# Editing an antibody Fv against a PLAT domain-containing protein

The surface covered by this antibody was a stretch of beta strands and adjoining loops on a PLAT domain-containing protein from Natrialbaceae. Aromatic and aliphatic side chains lined the strands, with charged residues nearby. All structures and outcomes described here came from computer modelling and remain predictions that no experiment has checked.

Target sequence: MSSNYSSNQSVLSYIEIANADNQPHTIHVRVDYENEEIFSDSYVIKGRNESGPLQHQWINQDWPDEPGHFRVHMRMDRNSEWITVDSKEASDEYALQIAYWIGGDGSGIPYWETIDFESYEEGRQESIVV

Starting antibody: VH: QVQLQESGPGLVKPSETLSLTCTVSGFSVGYYYLHWVRQAPGKGLEWLGVITDRGRTRYNTPFTSRLTISVDTSKNQFSLKLSSVTAADTAVYYCARFDDFYFDHWGQGTLVTVSS VL: EIVLTQSPDFQSVTPKEKVTITCRASQSVQNVLHWYQQKPDQSPKLLIKHASTLESGIPSRFSGSGSGTDFTLTINSLEAEDAATYYCQQGYSLRSTFGQGTKLEIK

The predicted pose of the binder on its target:
Amino acid sequence: MSSNYSSNQSVLSYIEIANADNQPHTIHVRVDYENEEIFSDSYVIKGRNESGPLQHQWINQDWPDEPGHFRVHMRMDRNSEWITVDSKEASDEYALQIAYWIGGDGSGIPYWETIDFESYEEGRQESIVV
Amino acid sequence: QVQLQESGPGLVKPSETLSLTCTVSGFSVGYYYLHWVRQAPGKGLEWLGVITDRGRTRYNTPFTSRLTISVDTSKNQFSLKLSSVTAADTAVYYCARFDDFYFDHWGQGTLVTVSS
Amino acid sequence: EIVLTQSPDFQSVTPKEKVTITCRASQSVQNVLHWYQQKPDQSPKLLIKHASTLESGIPSRFSGSGSGTDFTLTINSLEAEDAATYYCQQGYSLRSTFGQGTKLEIK
Repeated sequence: MSSNYSSNQSVLSYIEIANADNQPHTIHVRVDYENEEIFSDSYVIKGRNESGPLQHQWINQDWPDEPGHFRVHMRMDRNSEWITVDSKEASDEYALQIAYWIGGDGSGIPYWETIDFESYEEGRQESIVV
Repeated sequence: QVQLQESGPGLVKPSETLSLTCTVSGFSVGYYYLHWVRQAPGKGLEWLGVITDRGRTRYNTPFTSRLTISVDTSKNQFSLKLSSVTAADTAVYYCARFDDFYFDHWGQGTLVTVSS
Repeated sequence: EIVLTQSPDFQSVTPKEKVTITCRASQSVQNVLHWYQQKPDQSPKLLIKHASTLESGIPSRFSGSGSGTDFTLTINSLEAEDAATYYCQQGYSLRSTFGQGTKLEIK
């Protein structure tokens, strides 16, 4: 896939969860494609020892490898509210790359950027090697 | 105790490559996102780029063609190379550790002067 | 790129006065906006994290507020030692950026 992306449509790359807190956390992830839920799962991410390595979880792409309208909903633990990253608000490159960072204080914030095709292809290879 | 320290030549000739190393202690370079930030004399802080704990890099747009950030886990160091420098690249260069969306530890900074 | 614009660029202030510095983001950064103090020949020092949380060891005369695009750093009773340059920084994007800085001097 190369030259014809739309500013309001992008491909959704893999999702990364990183935990810098010393406590484990559960992250619930849902993906809507064109207003239809196409992915839903939950991941328990181990806590990090002080000054130790970040704990990572990759959610390998299991949704269409096609440009479109993606909404990625993420919720931590037993919180009642979901945080949503909407590709229409974020897409100005080939793909949307999302990470959910759990800070050392246990707070969670979506962490995202748009990436070009070459970076997208690199990310697919890295997520496979997990 | 977490510490970061920049090192490298303080004088670089125009058109050459500026090369700096950040040596860290109290943590492993492979465990954190690590950034370079610079500050021209009398000017503000300018973000240059980041290397993630997985080795991915992202650079500030004006520097994309000239900047390389790399890590050496065996020496617990990460490095900056900036090619084709001009006088505009004269600055104090800082390495910084990124955690929880902010810079929690900074090096002391090293002045690099670009002059004939 | 997320651009942070601080105001004012420079302010000459009298001790004991209240000082307000603003930072406006070109797009929402939620609460992922932080404030640093930098004295001459020193590295930046974190004051406020996540818009309003005071860093440990920072005097309570410093406070922060705001969310989204508009943020404020307040020094409620200025001390002579607060003469410095202040920067906001957003960590909402992997491409972190800083405001241009606000220099405070004591009259």

Numbering runs sequentially along each chain. Antibody residues are marked heavy or light, and all others belong to the target. At the start, heavy Y33 and heavy F101 rested against target W101, with the latter also reaching I109 and Y111. Heavy D99 formed a salt bridge with target R48, and heavy R58 formed one with E113. Each round was compared with the reference, meaning the best design up to that point.

1. Heavy Y33W + light Q30R was predicted to bind more tightly than the starting design. In CDR-H1, the tyrosine had touched target L54 and W101, whereas the tryptophan lay against W101 and Y111. In CDR-L1, a faint contact with target I109 gave way to one with I83. Heavy D100 and light H50 also gained hydrogen bonds to D105. The broader indole ring plausibly suited the aromatic pair, although the edits were not tested separately. Both were carried forward in the new reference.

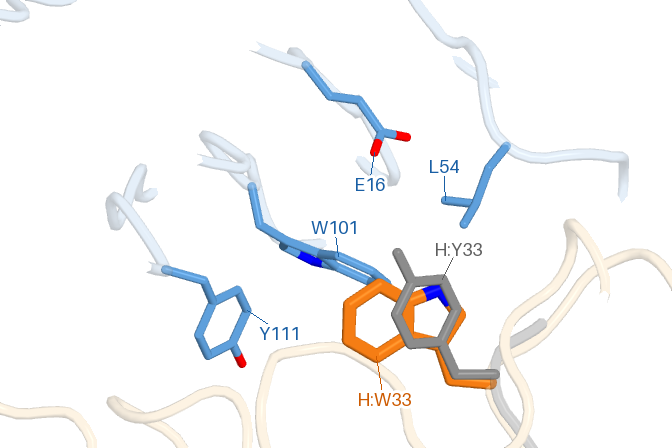
Heavy Y33W is shown near target L54, W101 and Y111, with the old side chain in gray, the new one in orange and target residues in blue. Dashes in these pictures mark polar contacts in a single prediction; a bond that most other predictions lack is treated as absent in the text.

2. Heavy Y31F + heavy F101L was predicted to bind far more weakly and was dropped. Heavy Y31 in CDR-H1 had covered target G52 and P53, while heavy F101 in CDR-H3 had sat among W101, G103, I109 and Y111. The variant could not be placed reliably, so its contacts were unknown. Losing the hydroxyl at the first site, the aromatic ring at the second, or both could have been responsible.

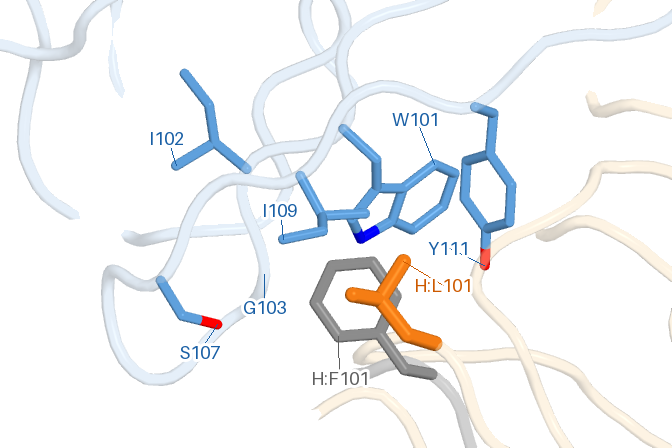
Heavy F101L is shown among target W101, G103, I109 and Y111.

3. With heavy W33Y + heavy D99E, the antibody was predicted to bind worse, and the reference stood. The restored tyrosine kept target W101 but missed Y111. The longer acid in CDR-H3 preserved the salt bridge to R48, while neighbouring heavy D100 lost its hydrogen bond to the D105 backbone. This fitted a benefit from tryptophan, though a disturbed CDR-H3 could also have explained it.

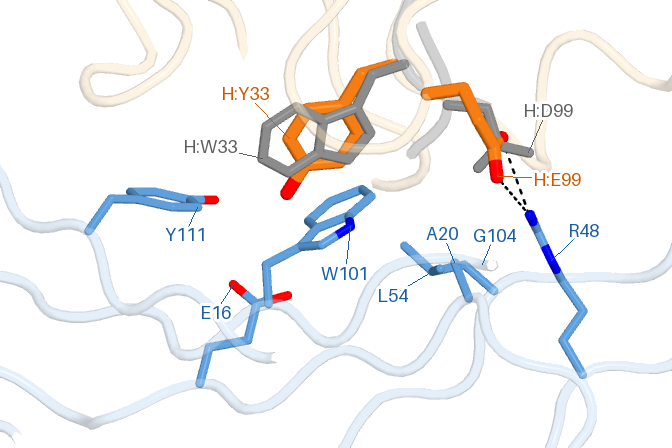
Heavy W33Y and heavy D99E appear with target R48, W101 and Y111.

4. Heavy R54D, in CDR-H2, was predicted to bind more weakly and was not kept. Arginine had stretched along target H56 and W58 and paired with E126, but aspartate only grazed W58. Heavy R56 gained a salt bridge to E16, and heavy D100 lost its bond to the D105 backbone. The short acid probably lacked the reach to cover the two rings, and its charge ruled out the E126 pairing.

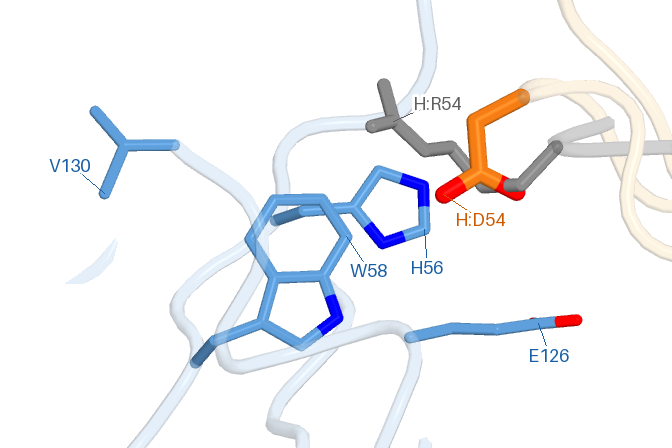
Heavy R54D is shown beside target H56, W58 and E126.

5. Heavy D53R + light Y92I was predicted to bind far worse, leaving the reference unchanged. Heavy D53 in CDR-H2 had rested against target L54 and hydrogen-bonded to H56, and light Y92 in CDR-L3 had touched I109. No dependable arrangement emerged for the variant. A long cation may have been a poor substitute for a compact hydrogen-bond acceptor, but the light-chain edit could have contributed too.

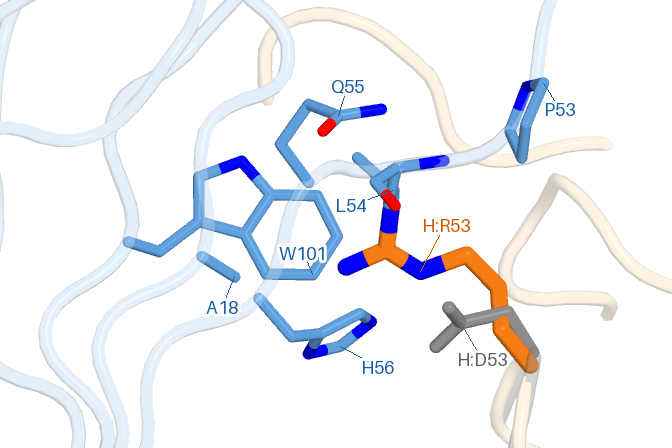
Heavy D53R is shown near target L54 and H56, with the variant laid onto the earlier design's pose.

6. The pair heavy Y32K + light G91L was predicted to bind much more weakly and was discarded. Heavy Y32 in CDR-H1 had leaned on target R48, and light G91 in CDR-L3 had used its backbone to hydrogen-bond to Y111. The new complex was too uncertain to inspect. Lysine might have repelled R48, and leucine might have crowded a close backbone approach that glycine allowed.

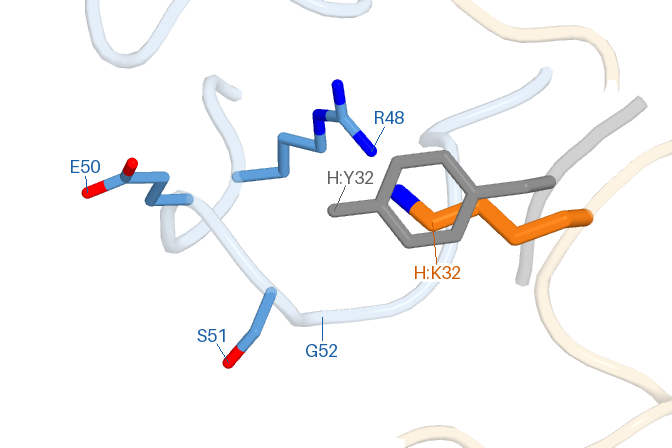
Heavy Y32K appears beside target R48, E50, S51 and G52.

7. Heavy R54W + light Y92I was predicted to bind worse, so neither edit was retained. Tryptophan still covered target H56 and W58 and added E16, but gave up the E126 salt bridge. Isoleucine lost the tyrosine's contact with I109 and merely brushed P110 and Y111. Light R30 gained P110, while CDR-H3 lost contacts along target G103 to D105. The added bulk apparently did not offset these losses.

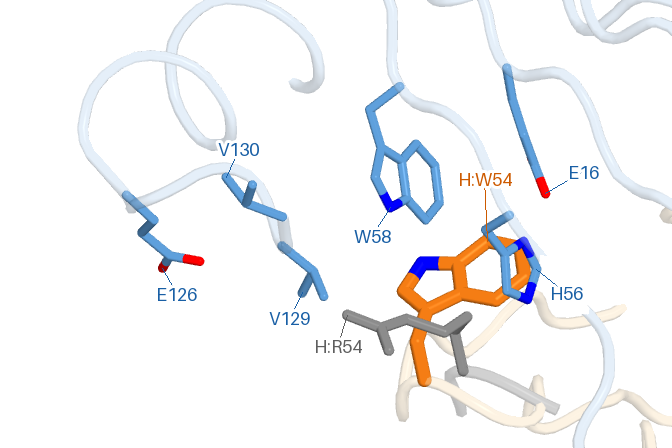
Heavy R54W is shown with target E16, H56, W58 and E126.

8. Heavy Y32D alone was predicted to bind far more weakly and was set aside. The tyrosine had lain against target R48, and the variant had no trustworthy placement. An acid might seem a natural partner for arginine, but salt bridges need suitable distance and direction. The broad face of the ring probably served R48 better.

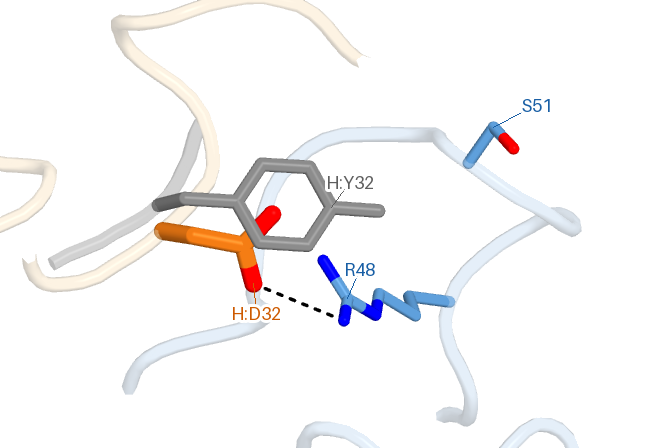
Heavy Y32D is shown next to target R48 and S51.

9. With heavy D53N, the design was predicted to bind much worse, and the reference held. Asparagine hydrogen-bonded to target E16, abandoning the aspartate's contacts with L54 and H56. Heavy R54 lost H56 and E126, and contacts shifted in CDR-H1 and CDR-H3. Since the two side chains are similar in size, the aspartate's charge or hydrogen-bonding pattern likely helped seat the loop.

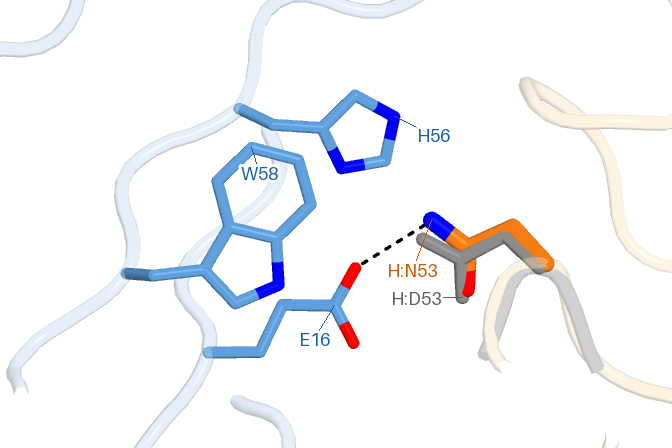
Heavy D53N is shown near target E16, H56 and W58, with the old binder laid onto the new pose.

10. Heavy R58Y, in CDR-H2, was predicted to bind far more tightly and became the reference. Tyrosine stayed against target E113 without the arginine's salt bridge. Heavy D100 settled against D105, while heavy R54 lost E126 and light Y92 lost I109. These contacts did not readily explain so large a gain. One possibility is that a rigid, neutral ring cost less to immobilize and strip of water than a flexible, charged chain.

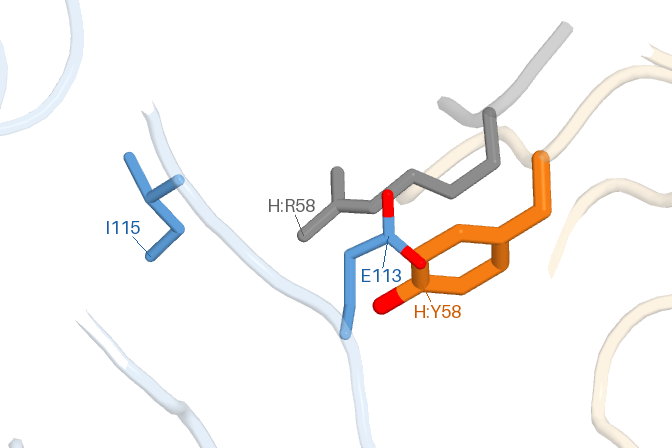
Heavy R58Y appears with target E113 and I115.

11. Heavy D53S + light R30F was predicted to bind far worse and went no further. The aspartate had engaged target L54 and H56, and the arginine had rested on I83. Modelling gave no convincing complex for the pair. The result agreed with the sensitivity of heavy D53 in round 9, without excluding a cost from the phenylalanine.

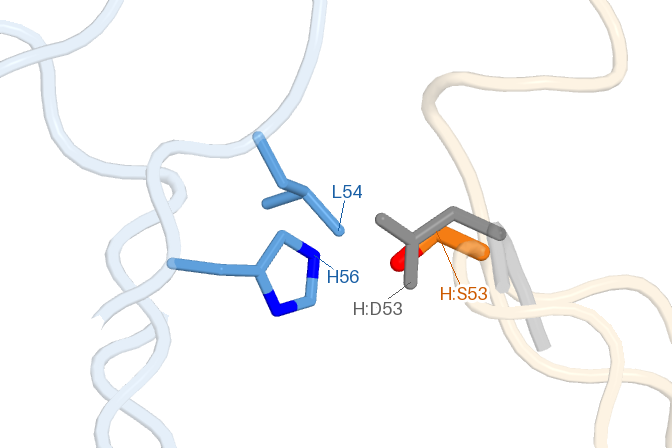
Heavy D53S is shown by target L54 and H56, with the variant laid onto the earlier design's pose.

12. In CDR-H3, heavy D99N + heavy D100Y was predicted to bind much more weakly and was rejected. Asparagine traded the salt bridge with target R48 for a hydrogen bond to the G104 backbone. Tyrosine removed a close approach of like charges at D105 and spread over A18, A20, L54 and W101 to G103, with its backbone bonding to Y111. However, the bond to the D105 backbone disappeared, and heavy W33 lost Y111. The large ring may have displaced more useful interactions than it created.

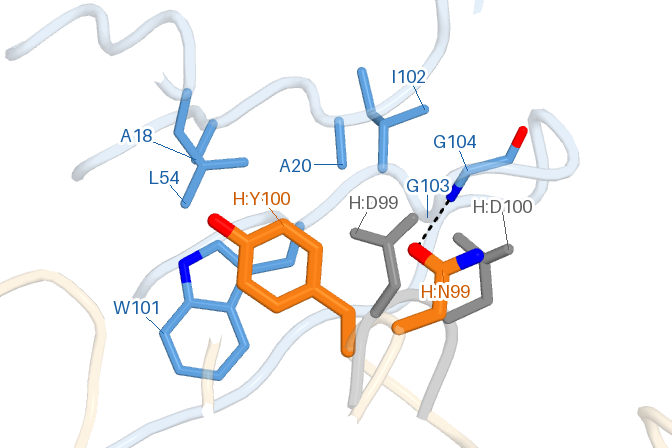
Heavy D99N and heavy D100Y are shown near target A20, L54, W101 and G104, with the old binder laid onto the new pose.

13. Heavy R56W + heavy D99L was predicted to bind about as well as the reference, which stayed in place. In CDR-H2, the arginine's hydrogen bond to target Y14 vanished, and tryptophan found no lasting partner. Leucine gave up the R48 salt bridge and only skimmed R48, G103 and G104. Heavy Y32 also left R48. These interactions seemed dispensable here, unless opposing effects had cancelled.

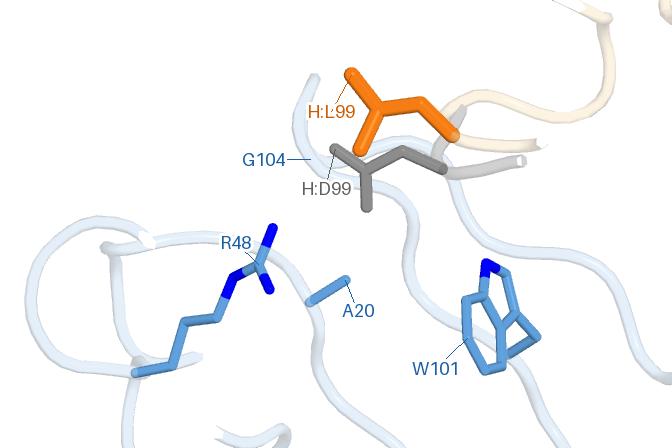
Heavy D99L is shown with target A20, R48, W101 and G104.

14. The single edit heavy F98L, in CDR-H3, was predicted to bind far worse and was not adopted. Phenylalanine had made only glancing contact with target Y111, whereas leucine lay against W101. Light Y92 regained I109, and heavy F101 lost S107. The contacts left the size of the loss unexplained; perhaps the ring supported the shape of the loop.

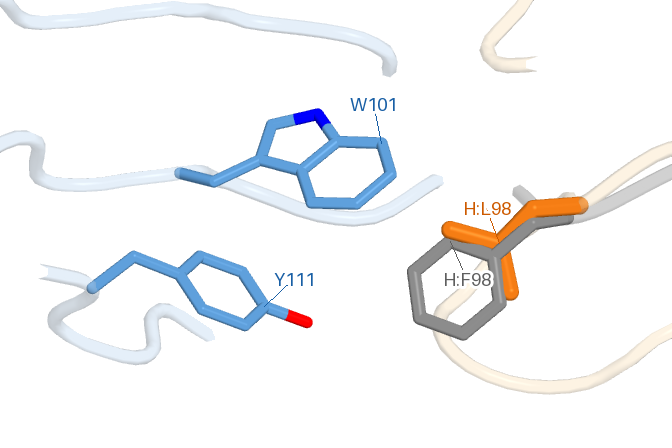
Heavy F98L appears near target W101 and Y111.

15. Heavy D53N + light S93M was predicted to bind much more weakly, and the reference remained. Light S93 in CDR-L3 had scarcely reached target Y111, while heavy D53 had held L54 and H56. The variant's position on the target was unresolved. Because the same asparagine had been damaging alone, it was the likelier cause, and little could be learned about methionine.

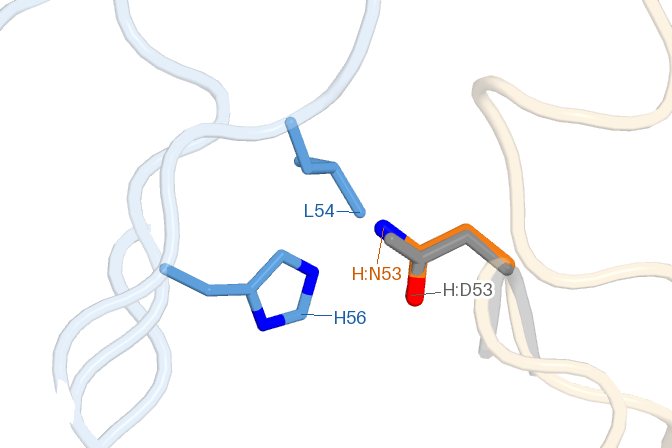
Heavy D53N is shown by target L54 and H56, with the variant laid onto the earlier design's pose.

16. Heavy D99L + light L94Y was predicted to bind better, and both edits entered the reference. Heavy L99 exchanged the R48 salt bridge for nonpolar contact with target A20 and L54. In CDR-L3, tyrosine kept the old leucine's contacts with Y111 and W112, left E113, and both touched and hydrogen-bonded to W101. Light Y92 regained I109, while heavy Y32 lost R48. Comparison with round 13 suggested that the tyrosine helped, possibly by letting heavy L99 seat more fully, but neither edit was tested alone.

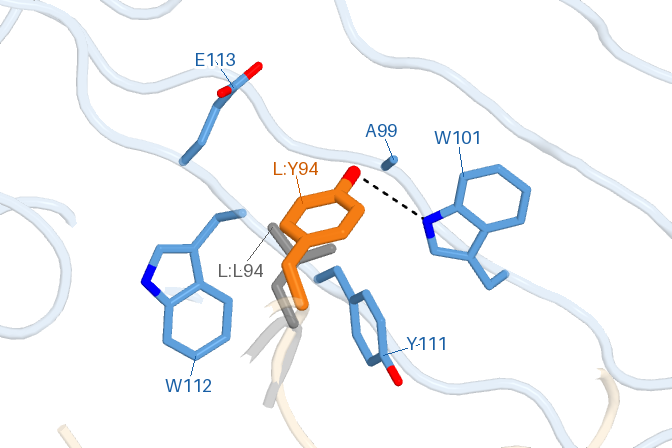
Light L94Y is shown among target W101, Y111, W112 and E113.

17. Heavy F101L + light Y94F was predicted to bind far more weakly and was not kept. Leucine touched the same target residues as before: W101, I109 and Y111. Light F94 retained Y111 and W112 but moved from W101 toward A99 and E113, and heavy D100 lost its packing against D105. The missing hydroxyl removed the bond to W101, a plausible cost. Yet heavy F101L had also featured in the large loss of round 2, so either edit could have mattered.

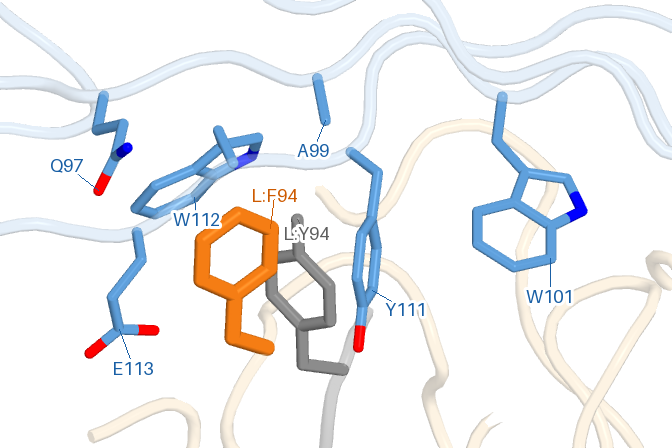
Light Y94F appears with target A99, W101, Y111, W112 and E113.

The best design overall came from round 16 and carried heavy Y33W + heavy R58Y + heavy D99L + light Q30R + light L94Y. It was predicted to bind far more tightly than the start, with a confidently modelled interface.

Final antibody: VH: QVQLQESGPGLVKPSETLSLTCTVSGFSVGYYWLHWVRQAPGKGLEWLGVITDRGRTYYNTPFTSRLTISVDTSKNQFSLKLSSVTAADTAVYYCARFLDFYFDHWGQGTLVTVSS VL: EIVLTQSPDFQSVTPKEKVTITCRASQSVRNVLHWYQQKPDQSPKLLIKHASTLESGIPSRFSGSGSGTDFTLTINSLEAEDAATYYCQQGYSYRSTFGQGTKLEIK

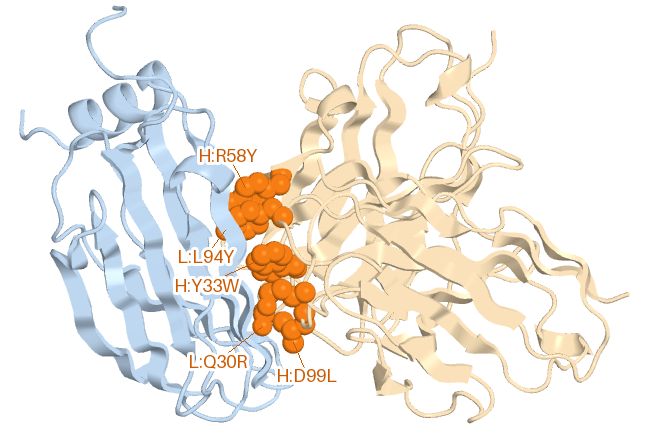
The whole final complex is shown with the target in pale blue, the binder in pale orange and side chains that differ from the start as orange spheres.

For this target, the predictions favored aromatic coverage of W101, I109 and Y111, supplied by heavy W33, heavy F101, light Y92 and light Y94, whose hydroxyl could also bond to W101. The clearest single gain came from tyrosine at heavy 58, against target E113. Near target H56, the preferred residues were aspartate at heavy 53 and arginine at heavy 54. Heavy L99 against A20 and L54, and light R30 against I83 with a salt bridge to E81, suited the final interface, though each was tested only in combination.

The predictions argued against replacing heavy D53, even with asparagine, and against acids at heavy 32 or heavy 54. They also favored keeping the rings of heavy Y32 and heavy F98 despite their limited direct contact. Paired edits gave more tentative warnings against bulk at light G91 or heavy D100 and against leucine at heavy 101. Overall, the modelled surface favored well-fitted rings and specific hydrogen bonds, and the salt bridges at heavy 58 and heavy 99 could be given up.